Antibody recognition of a helical surface on sigma-70

A tryptophan, set among aliphatic side chains on a helical surface, marks this site on RNA polymerase subunit sigma-70 from Planctomycetaceae. The binder is an antibody Fv. Every structure and outcome here is computed, with nothing measured in a laboratory.

Target sequence: MHFSTDGVINMNNDDNQTTETASEEHVRLIAQAQRRIYAFIFSLVGHATDADDILQETNVVLWRKRETYEPGTNYLAWAFAIARLQVLSHRSEKARKGLKFDDNLLEKIAKVASTETEQYDRRSAALQNCLQKITATQRELIARRYQPDGTVISLAADIGKTSKAVSESLRRVREKLRLCIERTLAAEARL

Starting design: VH: EVQLVQSGAEVKKPGSSVKVSCKASGGTLSNYGISWVRQAPGQGLEWMGGIVPIIDKTNYAQKFQGRVTITADESTSTAYMELSSLRSEDTAVYYCARGSLADWLGFDSWGQGTLVTVSS VL: NFMLTQPHSVSESPGKTVTISCTRSSGTIGLYPVYWYQQRPGSAPTTVIYRNSNRPSGVPDRFSGSIDSSSNSASLTISGLKTEDEADYYCQSTDLIINIAVFGGGTKLTVL

A model of the two together, with the target as the first chain:
């Protein structure tokens, strides 16, 4: 997982905040992504008040469904997929009220689905496949770290190891997953 | 590999309701949409509606609006379709189908189908 | 709304090539992804083409999809026909304004 200013989780990133919960980490992801998500929504709807409303609806989903986000995938692409769905829902509601739409906007929405959200879906599928290739112990380690209240310290206490040992184990598992995902995506691209 | 496993065949009387289930086996419904598609004997495929659980949104074909209810339970990875006020022309095989976040109305997996027979 | 029109049936001999058309009645077909599903008798559909021209894992490369903007149609092409390809084939596309899926009427492929 990779963490960056663009909201991409780095699969090689160490757990530097052993007291930070997965939920607190997700709040930072949402906050860091706000300007990019707004710009994405605005590019699809072209109206500031609509974009603000859709951003608010998007943020609610990002938080309430945060456990659905799969660590090791592109966070911003996941958030854009949700934002795009909210744009489509917003326009479908306006269509029921008889409001007209710009055909150029439909083309933009279709194009975005074929680039950003498709890449997220492929990474998500690759991650699910790769999770089956690591040991059950490694899979449990990742699963427990990413429970909403999961911390490196609490996990270390539960399994009778130091926080340093757990952080290093998580780093190794993340690296193994990252390499497996990249190989899987490279193989799919050759087809 | 994710499989969509549907509930068994049902025989119903006109005026009653049917509720068909669709469970994702070996996977989850998270980050997917689930659609229901029916096929009357000797006929083609007909989209009835679907649900996108992550945004809590359902959508129905106008033909079925008011008679169909589609729900999902993410904790059990199961979607449901309930069709009310059944008529003999509702006799069909009912399929669930899964679509990705990118294109939830483009299906990458299909259930085995559930035969619903409506007889007077 | 729109319709997708397919031929009712096509037939061809093993080893030959067949093309099944799918014409969209309104709206530009290239703006909305097209999917193709195979349904063998007594079986659930399976996806053979997604997003115009892509094959799911496990679908042979003799299956291909294309778009023809001039006729506002999509095509499924099956080369090197095998008897196991005998099935019904459906195209499907969407209306993104109201978020619905629309299927073509289906094409029965007979392999003689």
């Amino acid at each position: 997982m990779h963490f960056s200013t663009d909201g991409v989780i780095n699969m090689n990133n160490d757990d530097n905040q052993t007291t930070e919960t997965a939920s607190e980490e997700h709040v930072r992801l949402i906050a860091q992504a706000q300007r990019r998500i707004y710009a994405f929504i605005f590019s699809l709807v072209g109206h500031a008040t609509d974009a603000d409303d859709i951003l608010q609806e998007t943020n609610v989903v990002l938080w309430r469904k945060r456990e659905t986000y799969e660590p090791g995938t592109n966070y911003l692409a996941w958030a854009f997929a949700i934002a795009r769905l909210q744009v489509l829902s917003h326009r479908s509601e306006k269509a029921r009220k008889g409001l007209k739409f710009d055909d150029n906007l439909l083309e933009k929405i279709a194009k975005v689905a074929s680039t950003e959200t498709e890449q997220y879906d492929r990474r998500s599928a690759a991650l699910q496949n790769c999770l089956q290739k690591i040991t059950a112990t490694q899979r449990e380690l990742i699963a427990r770290r990413y429970q909403p209240d999961g911390t490196v310290i609490s996990l270390a206490a539960d399994i009778g190891k130091t926080s340093k040992a757990v952080s290093e184990s998580l780093r190794r598992v993340r690296e193994k997953l990252r390499l497996c995902i990249e190989r899987t995506l490279a193989a799919e691209a050759r087809l | 590999e994710v499989q969509l496993v549907q509930s068994g065949a049902e025989v119903k009387k006109p005026g009653s309701s049917v509720k068909v289930s669709c469970k994702a086996s070996g996977g989850t419904l998270s980050n997917y949409g689930i659609s229901w598609v029916r096929q009357a004997p000797g006929q083609g495929l007909e989209w009835m509606g679907g649900i996108v659980p992550i945004i809590d949104k359902t959508n129905y074909a106008q033909k079925f609006q008011g008679r169909v209810t589609i729900t999902a339970d993410e904790s059990t990875s199961t979607a449901y379709m309930e069709l009310s006020s059944l008529r003999s022309e509702d006799t069909a095989v009912y399929y669930c189908a899964r679509g990705s976040l990118a294109d939830w109305l483009g299906f990458d997996s299909w259930g085995q189908g559930t035969l619903v027979t409506v007889s007077s | 709304n729109f319709m997708l029109t397919q031929p009712h049936s096509v037939s061809e001999s093993p080893g030959k090539t067949v093309t099944i058309s799918c014409t969209r009645s309104s709206g530009t077909i290239g703006l909305y992804p097209v999917y193709w599903y195979q349904q063998r008798p007594g079986s659930a559909p399976t996806t053979v083409i997604y997003r115009n021209s892509n094959r799911p894992s496990g679908v042979p490369d003799r299956f291909s999809g294309s778009i023809d903007s001039s006729s506002n149609s999509a095509s499924l092409t099956i080369s090197g026909l095998k008897t196991e390809d005998e099935a019904d084939y459906y195209c499907q596309s969407t209306d993104l304004i109201i978020n619905i899926a629309v299927f073509g009427g289906g094409t029965k492929l007979t392999v003689l």

Antibody residues carry the prefix H: (heavy chain) or L: (light chain), and target residues carry none. Numbering is sequential along each chain. Each round modifies the parent sequence, the best design so far, and is compared with it.

At the start, Trp78 hydrogen-bonds to H:Asn31 and lies against H:Ile54. Nearby, H:Ile55 and H:Leu101 meet Leu85, while L:Ile97 rests on Phe101 and Leu106.

Round 1. Under evaluation is H:I54Q/H:K57R/L:I97T, and the result is predicted to be a far looser binder than the parent sequence. H:Ile54 originally fits against Lys65, Trp78 and Ile82. Polar replacements there and at L:Ile97 plausibly weaken hydrophobic contact, but the variant has no reliable pose to confirm this.

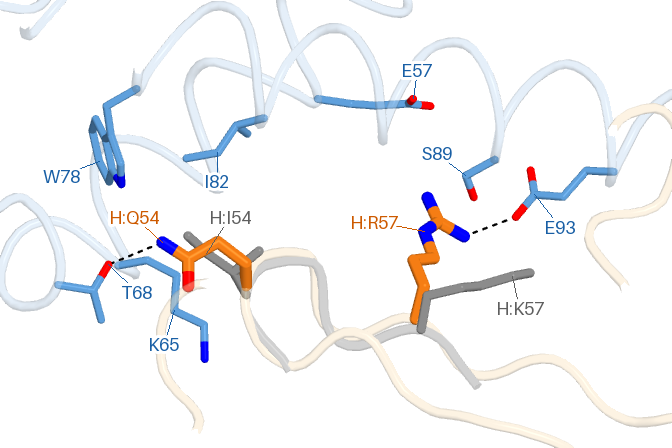
H:I54Q/H:K57R near Lys65, Trp78, Ile82 and Ser89, with old side chains gray, new ones orange and target residues blue. In every panel, a dashed line is a polar contact in that particular model; a bond that most other predictions lack is treated as absent in the text.

Round 2. Consider H:N31G/H:I55F/H:A102R/L:P33G, which is expected to worsen binding greatly. Glycine lacks the amide with which H:Asn31 can bond to Trp78, Tyr120 and the Thr68 backbone. Phenylalanine may crowd Val61 and Leu85, and arginine adds bulk and like charge near Arg84. No dependable complex emerges to distinguish these possibilities.

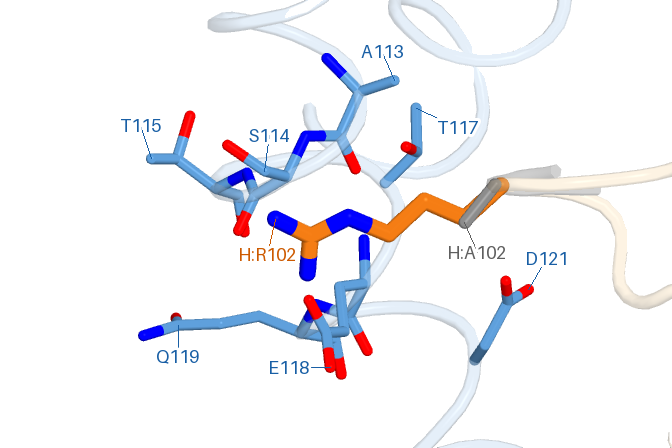
H:A102R overlaid on the parent pose, near Thr117, Glu118 and Asp121.

Round 3. The H:I55L/H:K57L/H:A102E variant is predicted to lose much affinity. H:Leu55 keeps the contacts with Val61, Leu85 and Gln86, and H:Leu57 removes a positive charge near Arg96. However, H:Glu102 only grazes the target, where alanine made backbone hydrogen bonds to Arg84 and Asp121. The antibody shifts, and both H:Asn31 and H:Leu101 lose their hold on Tyr120.

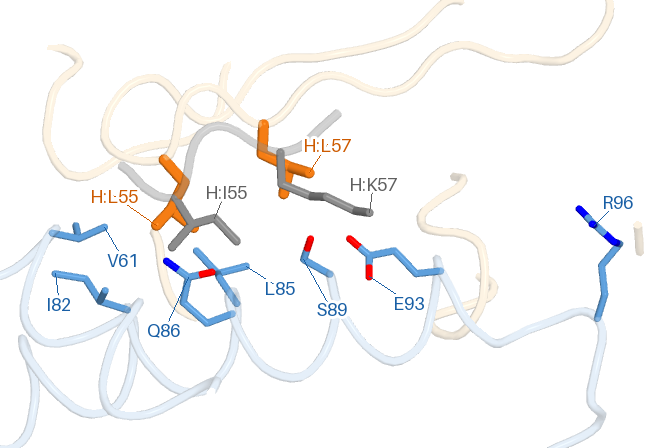
H:I55L/H:K57L near Val61, Leu85, Gln86 and Arg96.

Round 4. With H:G33A/H:F107A/H:D108E in place, computed binding stays about level. None of these positions touches the target steadily, before or after. Elsewhere, H:Trp104 gains contact with Leu85 while L:Arg51 loses its salt bridge to Glu118, changes that may offset each other. The starting design remains the parent sequence.

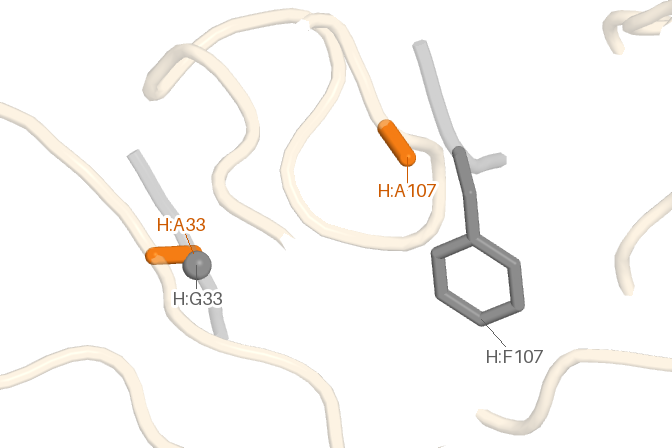
H:G33A/H:F107A, with no target residue close enough to draw.

Round 5. Predicted binding after H:I54F/H:A102G/L:I98F is much weaker. A rigid ring may fit poorly in isoleucine's place beside Trp78, and glycine may loosen the backbone that bonds to Arg84. L:Ile98 only brushes Ser92 in the parent. The variant cannot be placed with confidence, so its contacts are unknown.

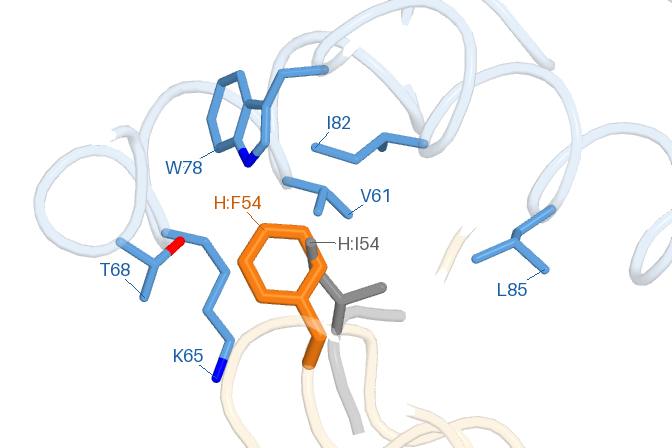
H:I54F among Val61, Lys65, Trp78 and Ile82.

Round 6. It is H:I54H/L:I97M/L:I98S that is evaluated next, and the modelled binder is far looser than the parent sequence. Histidine brings a polar ring to the Trp78 patch, and methionine replaces a branched side chain on Phe101 and Leu106. Either could spoil the fit, although no trustworthy pose shows how.

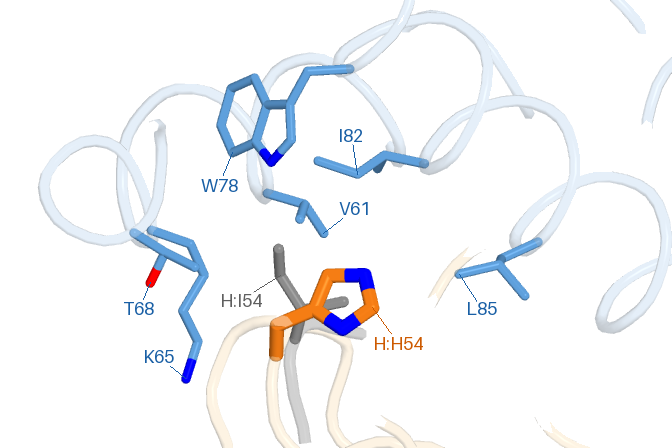
H:I54H overlaid on the parent pose, near Lys65, Trp78 and Ile82.

Round 7. Consider H:I54M/H:A102N/L:T94S/L:L96Y, which is expected to improve binding. H:Met54 keeps isoleucine's partners and also reaches Val61, suggesting that a flexible nonpolar chain suits this patch. H:Asn102 lies against Ala81 and retains the backbone bond to Arg84, though not to Asp121. L:Tyr96 trades Ala110 for Leu88 and a backbone bond to Ser92, while L:Ser94 makes no steady contact. Hydrogen bonds from H:Asn31 to Tyr120 and H:Ser100 to Asp121 disappear. No single substitution can claim the gain, and all pass into the parent sequence.

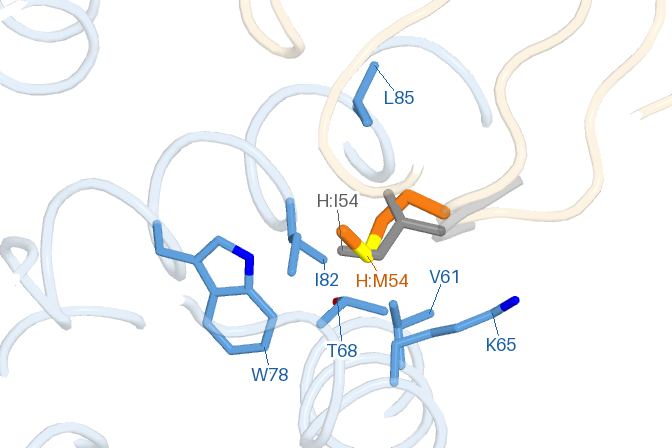
H:I54M among Val61, Lys65, Trp78 and Ile82.

Round 8. The H:K57R/L:Y32F/L:N99G variant is predicted to gain affinity. H:Arg57 hydrogen-bonds to Ser89, which lysine only skims, although its charge lies near Arg96. L:Phe32 settles against Ala110 more fully than tyrosine does. L:Gly99 gives up a marginal contact with Ser92, and L:Tyr96 loses its bond there. The new contacts may outweigh these losses, and the set is carried forward.

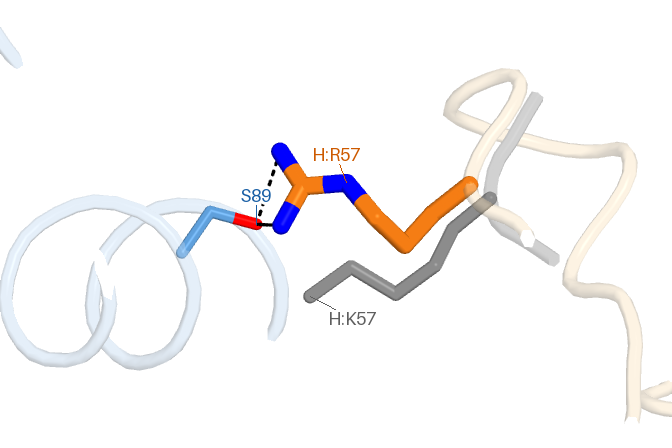
H:K57R beside Ser89.

Round 9. With H:N31H/H:V52Y/L:L31H in place, computed binding falls steeply. Histidine may not reproduce the hydrogen-bond geometry of H:Asn31, or the fit of L:Leu31 against Leu106, Glu107 and Ala110. Tyrosine adds bulk where H:Val52 just reaches Leu85. The resulting pose is too uncertain to interpret.

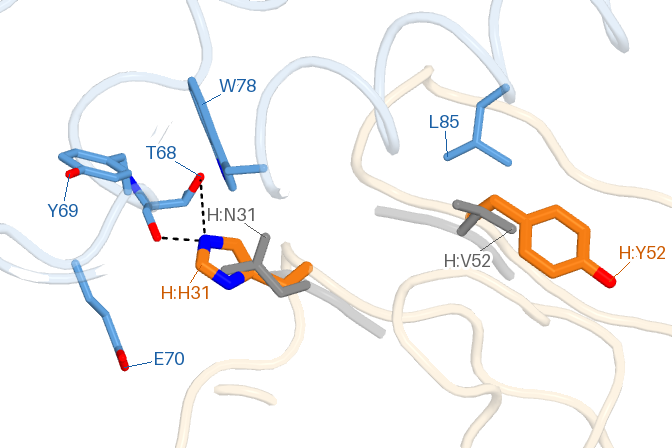
H:N31H/H:V52Y near Thr68, Trp78 and Leu85.

Round 10. Predicted binding after H:T58I/L:F32G/L:Y96L is stronger. The restored L:Leu96 keeps tyrosine's contact with Leu88 and adds Leu106, plausibly a better aliphatic match. L:Gly32 and L:Leu31 let go of Ala110. Position H:58 stays off the target, but neighbouring H:Arg57 no longer sits near Arg96, which may ease repulsion. This variant becomes the parent sequence.

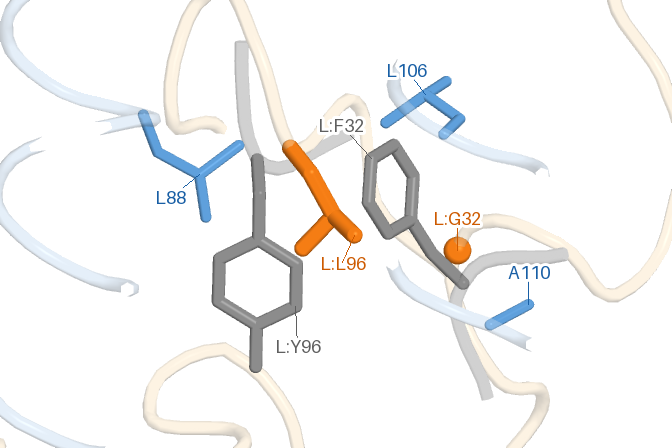
L:F32G/L:Y96L near Leu88, Leu106 and Ala110.

Round 11. Under evaluation is H:S30D/H:N31E/L:L96R, and the result is predicted to be a far looser binder. Adjacent carboxylates replace the neutral residues at Thr68 and Trp78, and arginine replaces the leucine against Leu88 and Leu106. No credible pose results, perhaps because burying these charges is costly.

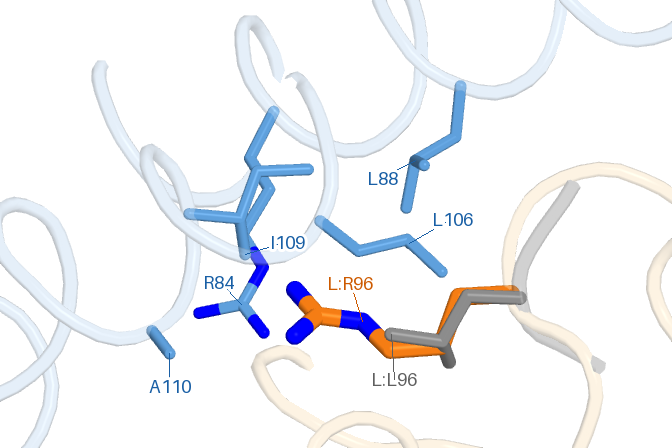
L:L96R overlaid on the parent pose, near Arg84, Leu88 and Leu106.

Round 12. Consider H:I55F/H:N102F/L:G99N, which is expected to worsen binding severely. In the parent, H:Ile55 fits against Val61 and Leu85, and H:Asn102 against Ala81 and Thr117. The variant's placement is unresolved, but oversized rings seem likelier causes than L:Asn99, which earlier parent sequences accommodate.

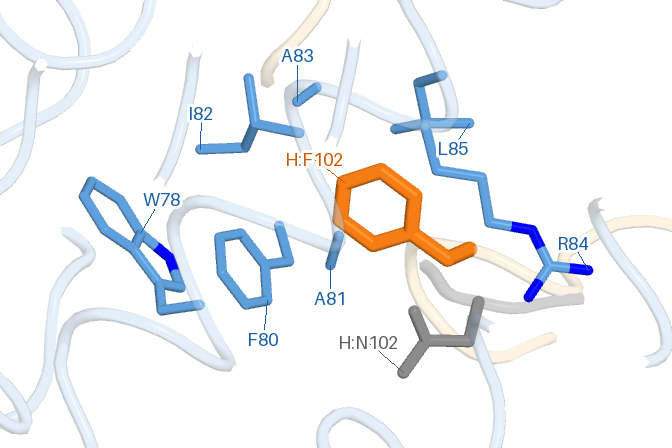
H:N102F overlaid on the parent pose, near Ala81, Arg84 and Leu85.

Round 13. The H:S100I/L:L96I/L:I97V variant is predicted to lose much affinity. Isoleucine puts nonpolar bulk where H:Ser100 lightly meets Asp121. The light-chain substitutions move a branch point and shorten a side chain, both against Leu106. That surface may demand an exact shape, but without a reliable complex this remains conjecture.

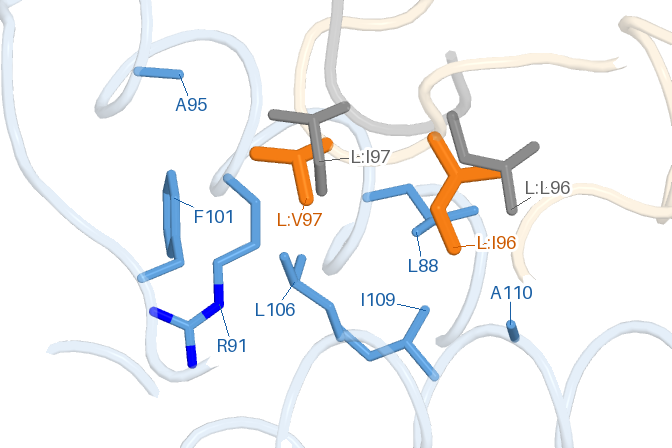
L:L96I/L:I97V near Leu88, Arg91 and Leu106.

Round 14. With H:N31L/H:W104F/L:I97S in place, computed binding falls sharply. H:Leu31 exchanges hydrogen bonds to Thr68 and Trp78 for contact with Ala81 and Leu85. L:Ser97 merely brushes Arg91, where isoleucine lies against Arg91 and Leu106 and makes a backbone bond to Ser92. The pose shifts, taking H:Met54 off Val61 and Trp78. Fuller contact by H:Phe104 with Leu85, Leu88 and Ser89, and a salt bridge from H:Asp56 to Lys65, apparently do not compensate.

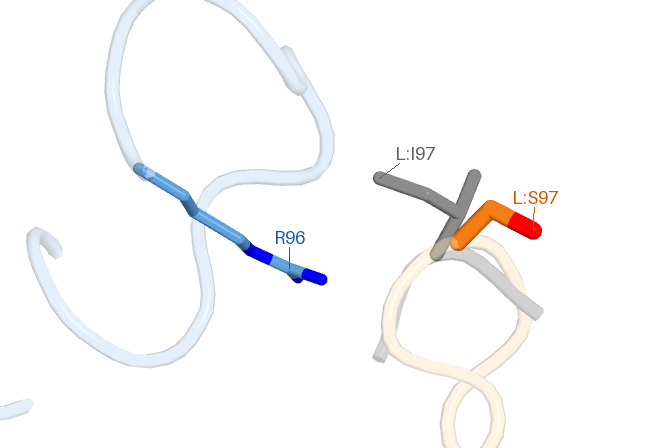
L:I97S near Arg96, with the parent antibody overlaid on the variant's pose.

Round 15. Predicted binding after H:M54I/H:R57K/H:I58T/H:N102E is weaker. H:Ile54 falls short of Val61, and H:Lys57 returns positive charge to the vicinity of Arg96. H:Glu102 keeps asparagine's contacts and adds Ala113 and a hydrogen bond to Thr117. The reversions may explain the decline, although glutamate could also pay a price for shedding water. The parent sequence stands.

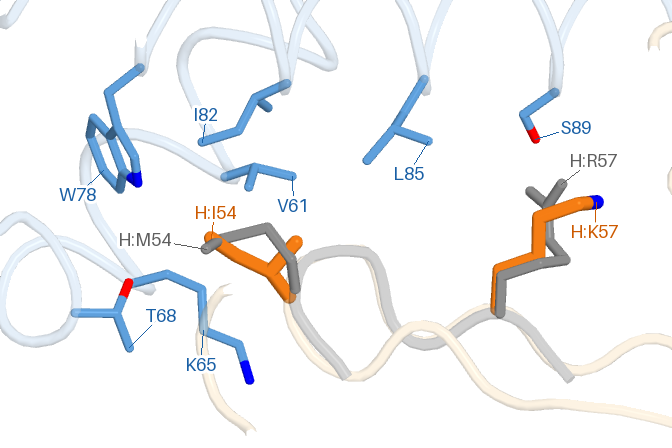
H:M54I/H:R57K near Val61, Trp78, Ile82 and Ser89.

The best design is that of round 10, which has a confidently modelled interface and is predicted to bind far better than the start. It carries H:I54M/H:K57R/H:T58I/H:A102N/L:Y32G/L:T94S/L:N99G.

Final design: VH: EVQLVQSGAEVKKPGSSVKVSCKASGGTLSNYGISWVRQAPGQGLEWMGGIVPMIDRINYAQKFQGRVTITADESTSTAYMELSSLRSEDTAVYYCARGSLNDWLGFDSWGQGTLVTVSS VL: NFMLTQPHSVSESPGKTVTISCTRSSGTIGLGPVYWYQQRPGSAPTTVIYRNSNRPSGVPDRFSGSIDSSSNSASLTISGLKTEDEADYYCQSSDLIIGIAVFGGGTKLTVL

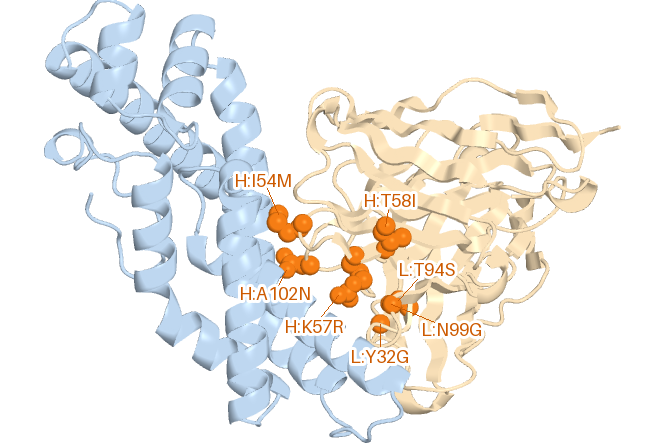
The final complex, with the target pale blue, the antibody pale orange and side chains that differ from the start as orange spheres.

Because substitutions always come in groups, the preferences of individual positions are inferences. Around Trp78, the predictions favor a small neutral amide at H:31 and aliphatic side chains nearby: methionine at H:54, isoleucine at H:55 and the unvaried H:Leu101, together covering Val61, Ala81, Ile82 and Leu85. At H:102 they favor a compact residue, such as asparagine, that preserves the backbone bond to Arg84. Around Leu106, they favor leucine at L:31 and L:96 and isoleucine at L:97. Salt bridges from H:Glu74 to Lys65 and L:Arg51 to Asp121 complete the modelled interface, though neither is tested directly.

The predictions disfavor rings at H:54 or H:55, bulky or charged residues at H:102, and polar replacements on either hydrophobic patch. Every variant that replaces H:Asn31 or L:Ile97, even conservatively, is predicted to bind far more weakly.